Designing a nanobody against a ribonuclease 3-like protein

A polar surface is a difficult thing to bind, because its amides and charged groups are already well served by water. The site considered here, on the ribonuclease 3-like protein of Trifolium pratense, mixes such groups with a few aliphatic side chains on helices and with glycines in the adjoining loops. A binder has to make up for the water it displaces through hydrogen bonds, paired charges or close nonpolar fit.

The target sequence, which may be a single domain of the protein, is: MRSTPTFTIFAIFLITILPHGHSSSPFSTALETLQKQLGYNFTSVSLLRRAMTHASFSQENNKAFSIVGATIIESTVSFNLISKYIDISAKELNHKLSLISNVDSSCAVDGINLGLHKVVRVSSKTNSSSTAVVCGAFRSIFAAIAIDTGNPCNAGNFFLNIHGGLDLGVYAAM

The starting nanobody (VHH) is: EVQLVESGGGVVQPGGSLRLSCVASRIISDMVAMAWYRQTPGNQRDWLATILKLGAARYADSVKGRFTVSRDNAKNTVYLQMNSLRPEDTALYYCRDASNDYWGQGTLVTVSS

The two are predicted to dock like this:
């Protein structure tokens, strides 16, 4: 863990009072747009910048963030399913988790819907639209939110809002 | 307290179109994720579409290509444009603020000759 959430919280109010420097780069503008889309304003925008940076682009990249983000997504989904259906079988729970964790059919679809293939920084030799790159960036968003807030549960709620169709009342066959 | 009010339901012939509206009676502070659902008698609510604050949208496979969700943030309103309606689209349609788990009361759509 790189920083404490208490320090971050106090810095939010100070930053909003002071004028910010010039931040008109296309990448910085894309990060501002993404924050509005997510409905979350980062205290440390550097976390979102890292989440949108593929390993091909920089040593400071989203590789570890994507692992943490995947864990947050699975914890959120599994907790909400078992909380609604306390007697859910392990087979049914694993099946639902496998669907949500699928890189091609779920993770990358959510990332493309957010336009992440147009935001994530990659090297000239890397396809920013590949499902692996997009999914890594998508998962990394939730790690970034969790670090910025100090609360993985908050990050999980943003996933539920973005993905849709996972609300406890919408799964008919458990 | 936030209330969501759906409107635009009614009776329409197969192949017809309807546009549903969902307006917040009070300003919803974030309106980050808004969704449409439908429910037929004896069944659970089916998710149809979700739209995020800046217009990114996802659709259930059963309605993709026929239904379009949109929003007007200045009016705190979300729309569902339903085209090429079929008898199986007959249902009670709900608007939901997914971020805060608020539901509207629903508007009835009947597709019949």
């Amino acid at each position: 863990m790189r920083s404490t959430p208490t320090f971050t919280i106090f810095a939010i109010f100070l930053i909003t009072i002071l004028p910010h420097g010039h931040s008109s780069s296309p990448f910085s503008t894309a990060l501002e747009t993404l924050q509005k889309q997510l409905g979350y304003n980062f205290t440390s925008v550097s976390l979102l910048r890292r989440a949108m940076t593929h390993a091909s682009f920089s040593q400071e990249n989203n590789k570890a963030f994507s692992i943490v983000g995947a864990t947050i997504i699975e914890s959120t989904v599994s907790f909400n399913l078992i909380s609604k259906y306390i007697d859910i079988s392990a087979k049914e729970l694993n099946h639902k988790l496998s669907l949500i964790s699928n890189v091609d059919s779920s993770c990358a679809v959510d990332g493309i819907n957010l336009g992440l293939h147009k935001v994530v920084r990659v090297s000239s030799k890397t396809n920013s639209s590949s499902t692996a790159v997009v999914c890594g960036a998508f998962r990394s968003i939730f790690a970034a939110i969790a670090i910025d807030t100090g609360n993985p549960c908050n990050a999980g709620n943003f996933f539920l809002n973005i993905h849709g169709g996972l609300d406890l009342g919408v799964y008919a066959a458990m | 307290e936030v209330q969501l009010v759906e409107s635009g339901g009614g009776v329409v012939q197969p192949g017809g179109s309807l546009r549903l509206s969902c307006v917040a009676s009070r300003i919803i502070s974030d309106m980050v994720a808004m969704a449409w659902y439908r429910q037929t008698p004896g069944n659970q609510r089916d998710w149809l579409a979700t739209i995020l604050k800046l217009g990114a949208a996802r659709y259930a496979d059963s309605v993709k290509g026929r239904f379009t969700v949109s929003r007007d943030n200045a009016k705190n309103t979300v729309y569902l444009q339903m085209n090429s309606l079929r008898p199986e689209d007959t249902a009670l349609y709900y608007c939901r603020d997914a971020s805060n788990d608020y539901w509207g009361q629903g508007t009835l759509v009947t597709v019949s000759s």

Every structure and binding outcome here is computed, and none is measured. Residues are numbered sequentially along each chain rather than by an antibody scheme.

In the starting model, CDR1 places V32 against target G39 and A33 against target N161. In CDR2, L52 lies against target Q37 and I162, L54 meets target K36 and Q37, A56 and A57 meet target N113, and R58 forms a salt bridge with target D110. Framework W47 covers target G164 and G165, while framework Y37 and CDR3 residue R96 engage target D167. This design is the first running best, and each candidate is made from the running best of the moment. All edits are to the binder.

(1) L54→T, in CDR2, gives a far poorer predicted binder and is dropped. The leucine rests against target K36 and Q37 and hydrogen bonds to Q37 through its backbone. With threonine, the nanobody cannot be placed reliably on the target, so there are no new contacts to compare. A polar group, or branching close to the backbone, may be unwelcome in this part of the loop.

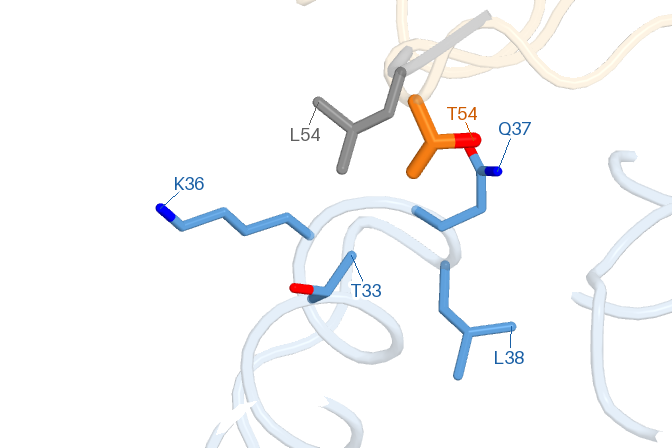
L54→T laid onto the earlier design's pose, with the old side chain in gray, the new one in orange and target T33, K36, Q37 and L38 in blue. Only one of the repeated predictions is pictured each time, with dashes for its possible hydrogen bonds; the description keeps to bonds found in a majority of the models.

(2) With A33→I in CDR1, the candidate comes out far ahead in the prediction and becomes the running best. Alanine reaches only target N161, whereas isoleucine also meets target I162. Elsewhere, binder K53 settles against target Q37 and binder A98 against target N161. The larger hydrocarbon probably fills space that a methyl group leaves open, shielding nonpolar surface from water.

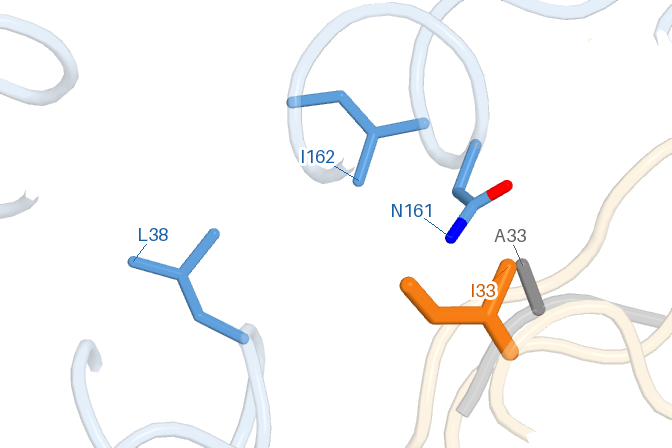
A33→I beside target L38, N161 and I162.

(3) The neighbouring edit V32→G yields a better predicted binder and is carried forward. Valine's contact with target G39 disappears, and glycine makes no lasting contact of its own. However, framework Q44 gains a hydrogen bond to target Y85, and binder L52 reaches target L114. The benefit therefore seems indirect: removing the side chain may let CDR1 relax and the nanobody seat differently.

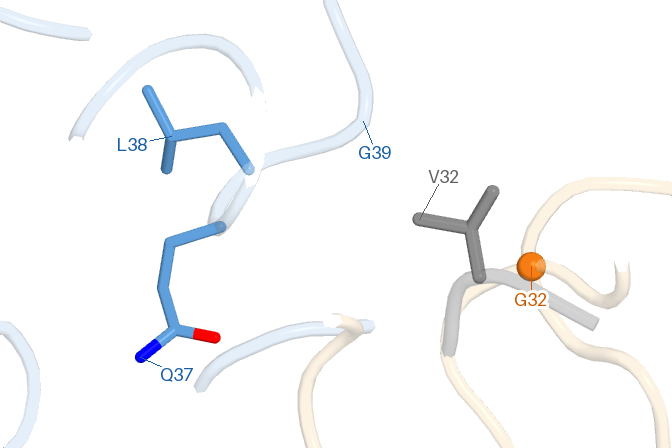
V32→G with target Q37, L38 and G39.

(4) S99→T, in CDR3, comes out behind in the prediction, and the running best stands. Serine grazes target N161, and threonine adds only a glancing approach to target G39. Meanwhile, the backbone of binder K53 loses the hydrogen bonding that it makes to target Q37 in the running best. In this background, the extra methyl group appears to disturb CDR2 while gaining little locally.

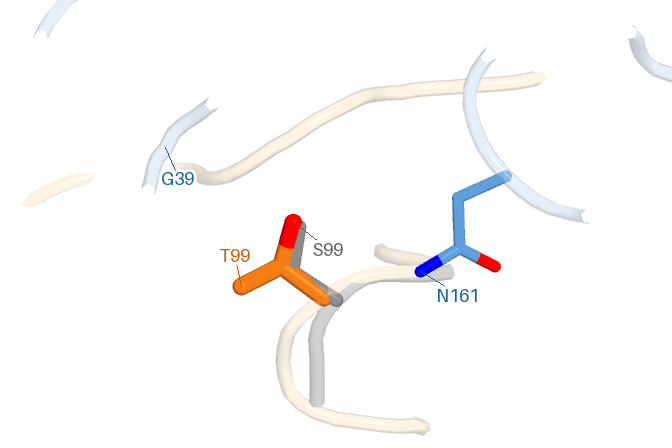
S99→T near target G39 and N161.

(5) The CDR2 edit A57→T makes a poorer predicted binder and is set aside. Alanine and threonine alike only skim target N113. The losses lie along the loop, where binder L52 leaves target Q37 and binder K53 gives up its backbone hydrogen bonding to the same residue. A branched side chain at position 57 may shift the loop away from that glutamine.

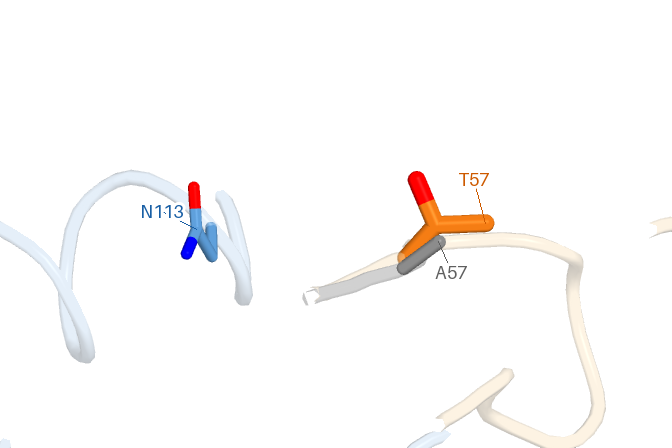
A57→T next to target N113.

(6) K53→P, also in CDR2, leaves the prediction about level and is not adopted. Proline keeps the contact with target Q37 but not the backbone hydrogen bonding seen with lysine. Binder L52 moves from target Q37 to N113, binder L54 loses target K36, and framework Q44 loses its bond to target Y85. Proline restricts backbone motion, which may offset these losses.

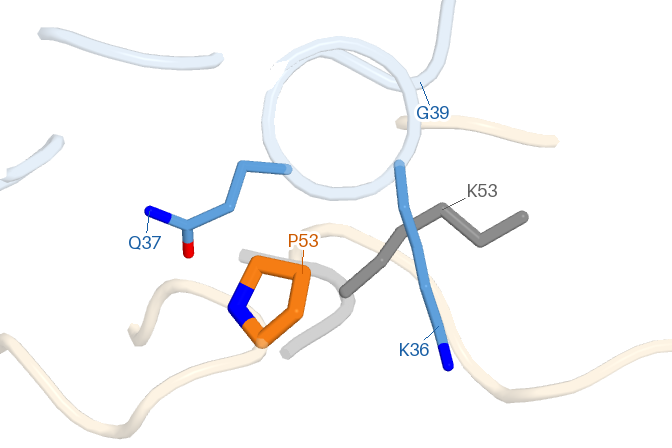
K53→P with target K36, Q37 and G39.

(7) T50→V + G55→I, both in CDR2, put the candidate far behind in the prediction, and neither is kept. In the running best, T50 lies at the fringe of target N161, I162 and G164, and G55 at the fringe of target Q37. The edited nanobody has no dependable modelled position. Losing threonine's hydroxyl or glycine's backbone freedom could distort the loop, but the effects cannot be separated.

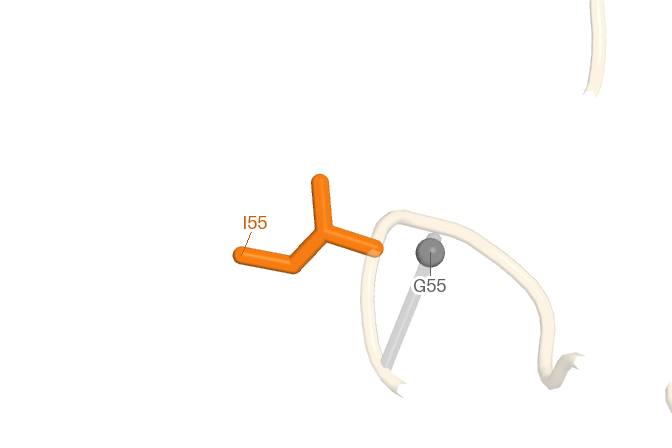
G55→I laid onto the earlier design's pose, with no target residue close enough to be drawn.

(8) K53→P + S99→T together give a better predicted binder, which becomes the running best. Proline again rests on target Q37 without the earlier hydrogen bonding, and binder Q44, L52 and L54 change as in candidate 6. The difference is in CDR3: where serine only brushes target N161, threonine now sits firmly against target G39. Alone, the proline is neutral and the threonine unfavorable, so the gain belongs to the pair. Plausibly, a loop containing proline no longer depends on the hydrogen bonding that threonine disrupts.

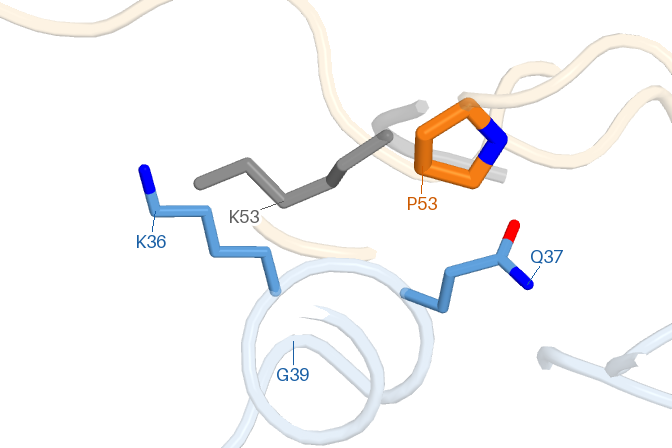
K53→P, from the paired edit, beside target K36, Q37 and G39.

(9) L54→H comes out far behind in the prediction and is discarded. Leucine lies against target Q37 and bonds to it through the backbone, while the histidine variant yields no trustworthy complex. Histidine and threonine differ in shape but both bring polar atoms, which suggests that this position tolerates them poorly.

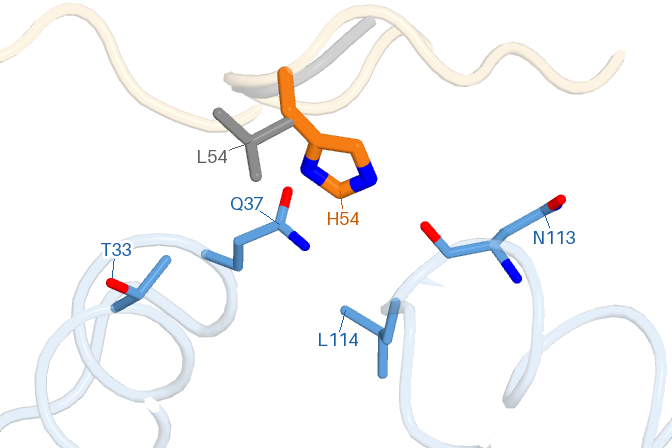
L54→H laid onto the earlier design's pose, among target T33, Q37, N113 and L114.

(10) With L52→Q + R58→Y in CDR2, the nanobody is a far poorer predicted binder, so the running best is unchanged. L52 occupies a patch formed by target N113, L114 and I162. R58 pairs with target D110, lies along target H163 and hydrogen bonds to that residue's backbone. No reliable arrangement emerges after the edits. Glutamine would put an amide against largely nonpolar surface, and tyrosine cannot replace the salt bridge, so either or both could be responsible.

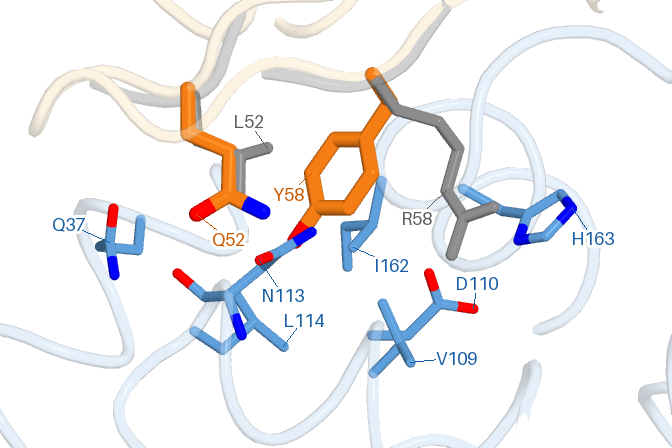
L52→Q + R58→Y laid onto the earlier design's pose, with target residues including D110, N113, L114, I162 and H163.

(11) I33→K + R96→K, in CDR1 and CDR3, fall far behind in the prediction and are dropped. Beforehand, I33 fits against target N161 and I162, and R96 only just reaches N161. Afterwards, the placement is too uncertain to describe. The cost of burying a charge at position 33 is a reasonable explanation, although an effect of the edit at 96 cannot be excluded.

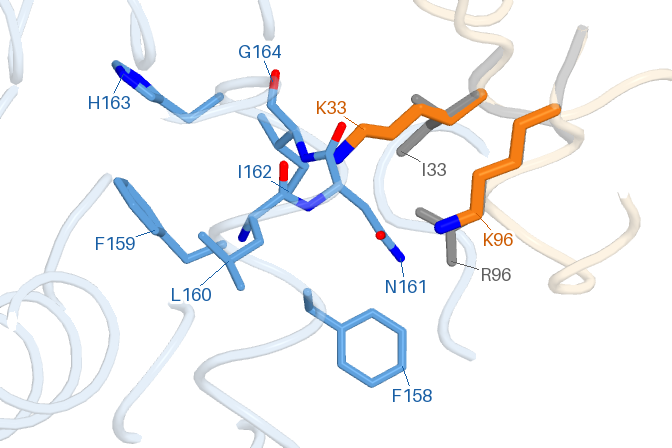
I33→K + R96→K laid onto the earlier design's pose, alongside target F158 through G164.

(12) A56→N, in CDR2, makes little difference to predicted binding and is not retained. Asparagine preserves alanine's contact with target N113 and adds hydrogen bonds to target Q37 and the N113 backbone, but binder L52 loses target I162. New hydrogen bonds need not bring a net gain, since they may only repay the loss of water around the amide and of nonpolar contact nearby.

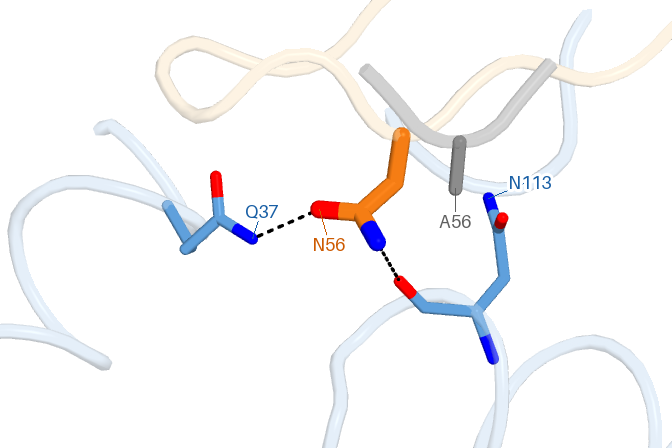
A56→N with target Q37 and N113.

(13) The CDR3 edit A98→S comes out about even in the prediction, leaving the running best in place. Serine lies against target N161 as alanine does, and it adds a hydrogen bond to that residue. The bond comes from the binder's backbone, so the new hydroxyl itself seems to contribute little.

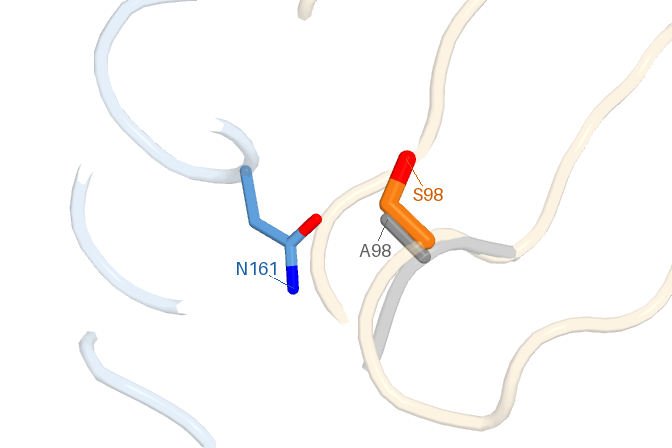
A98→S beside target N161.

(14) The reversion I33→A produces a far poorer predicted binder, and isoleucine stays. Close contact with target N161 and I162 shrinks to a faint touch on N161, and a new backbone hydrogen bond from binder A98 to target N161 does not compensate. Together with candidate 2, this isolates the value of isoleucine in two backgrounds and supports the idea that it fills a gap at the interface.

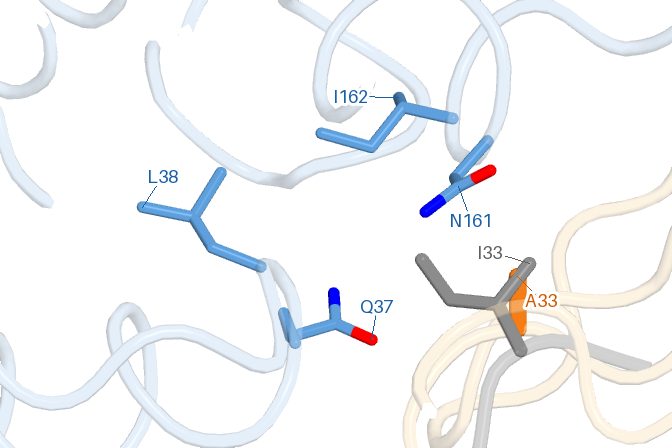
I33→A with target Q37, L38, N161 and I162.

(15) P53→F + A98→S roughly tie with the running best in the prediction and are not carried forward. Where proline rests on target Q37, phenylalanine lies against target K36 and bonds to Q37 through its backbone. Binder S98 again makes its backbone bond to target N161, and binder D30 gains a salt bridge with target K36. The added contacts do not explain the lack of improvement, though position 53 evidently has room for a large ring.

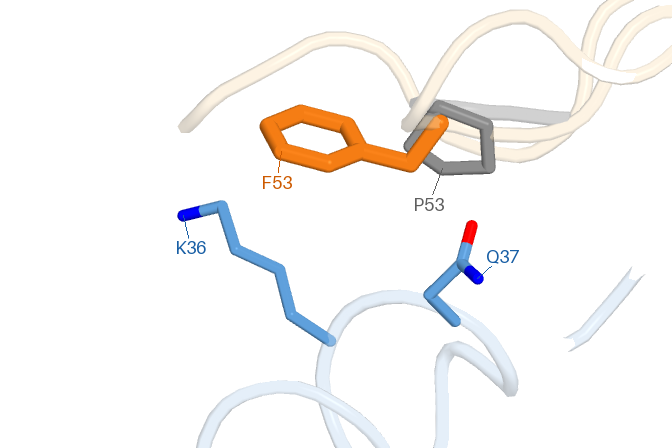
P53→F near target K36 and Q37.

(16) P53→D comes out behind in the prediction, so proline remains. Aspartate makes only marginal contact with target Q37, and neighbouring binder L54 loses its backbone hydrogen bond to that residue, although binder A98 gains one to target N161. Lysine, proline and phenylalanine all offer hydrocarbon surface here. A short, strongly hydrated carboxylate probably lies less readily against the helix.

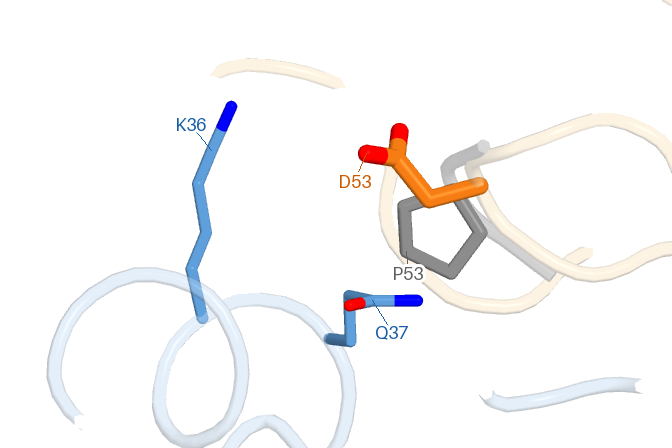
P53→D beside target K36 and Q37.

(17) L54→A is about as good a predicted binder as the running best, which is retained. Alanine gives up leucine's close fit against target Q37 but preserves the backbone hydrogen bond. Leucine's bulk thus appears dispensable in this background. The setbacks with threonine and histidine more likely reflect the polarity or shape that they introduce.

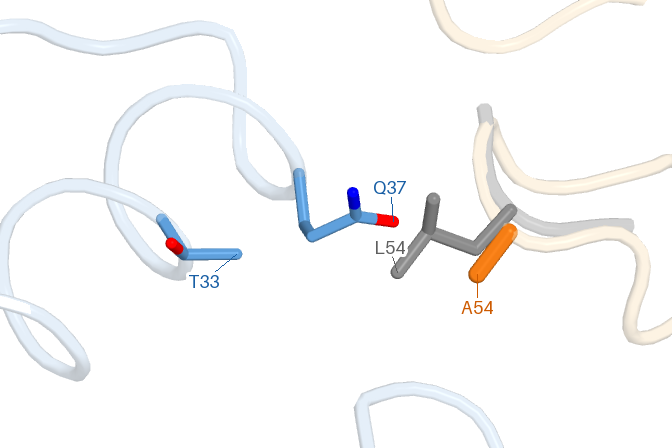
L54→A with target T33 and Q37.

The best design overall is candidate 8, which carries V32→G + A33→I + K53→P + S99→T. It is a far better predicted binder than the starting nanobody, and its interface is modelled with confidence.

Its sequence is: EVQLVESGGGVVQPGGSLRLSCVASRIISDMGIMAWYRQTPGNQRDWLATILPLGAARYADSVKGRFTVSRDNAKNTVYLQMNSLRPEDTALYYCRDATNDYWGQGTLVTVSS

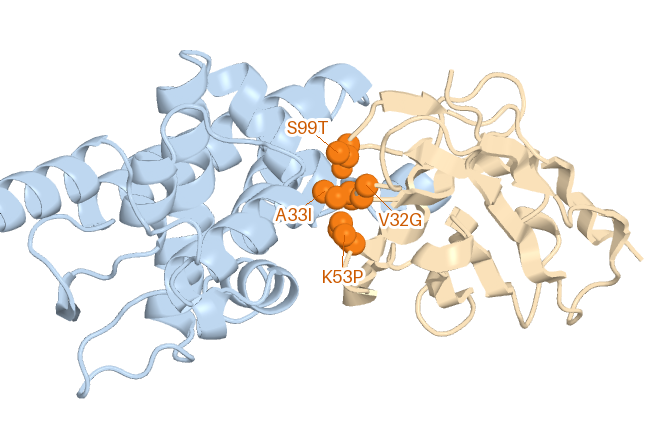
The final complex, with the target in pale blue, the binder in pale orange and the side chains that differ from the start as orange spheres.

Against this target, the predictions most clearly favor a sizeable nonpolar side chain at binder position 33, where isoleucine meets target N161 and I162. They also favor glycine at 32, and proline at 53 together with threonine at 99, facing target Q37 and G39 respectively. Position 54 accepts leucine or alanine, with its backbone bonded to target Q37. Leucine at 52, against target L114 and I162, and arginine at 58, paired with target D110, are worth preserving, although they are tested only together. The framework adds modelled contacts that no edit probes, including W47 over target G164 and G165 and a salt bridge from D46 to target K84.

The predictions disfavor alanine at 33, threonine or histidine at 54, aspartate at 53, threonine at 57, and threonine at 99 while lysine remains at 53. They also disfavor the pairs T50→V + G55→I, L52→Q + R58→Y and I33→K + R96→K. Extra hydrogen bonds at 56 and 98 bring no clear gain. Polar as the site is, the predictions favor well-fitted nonpolar contact and a CDR2 loop that stays seated against target Q37.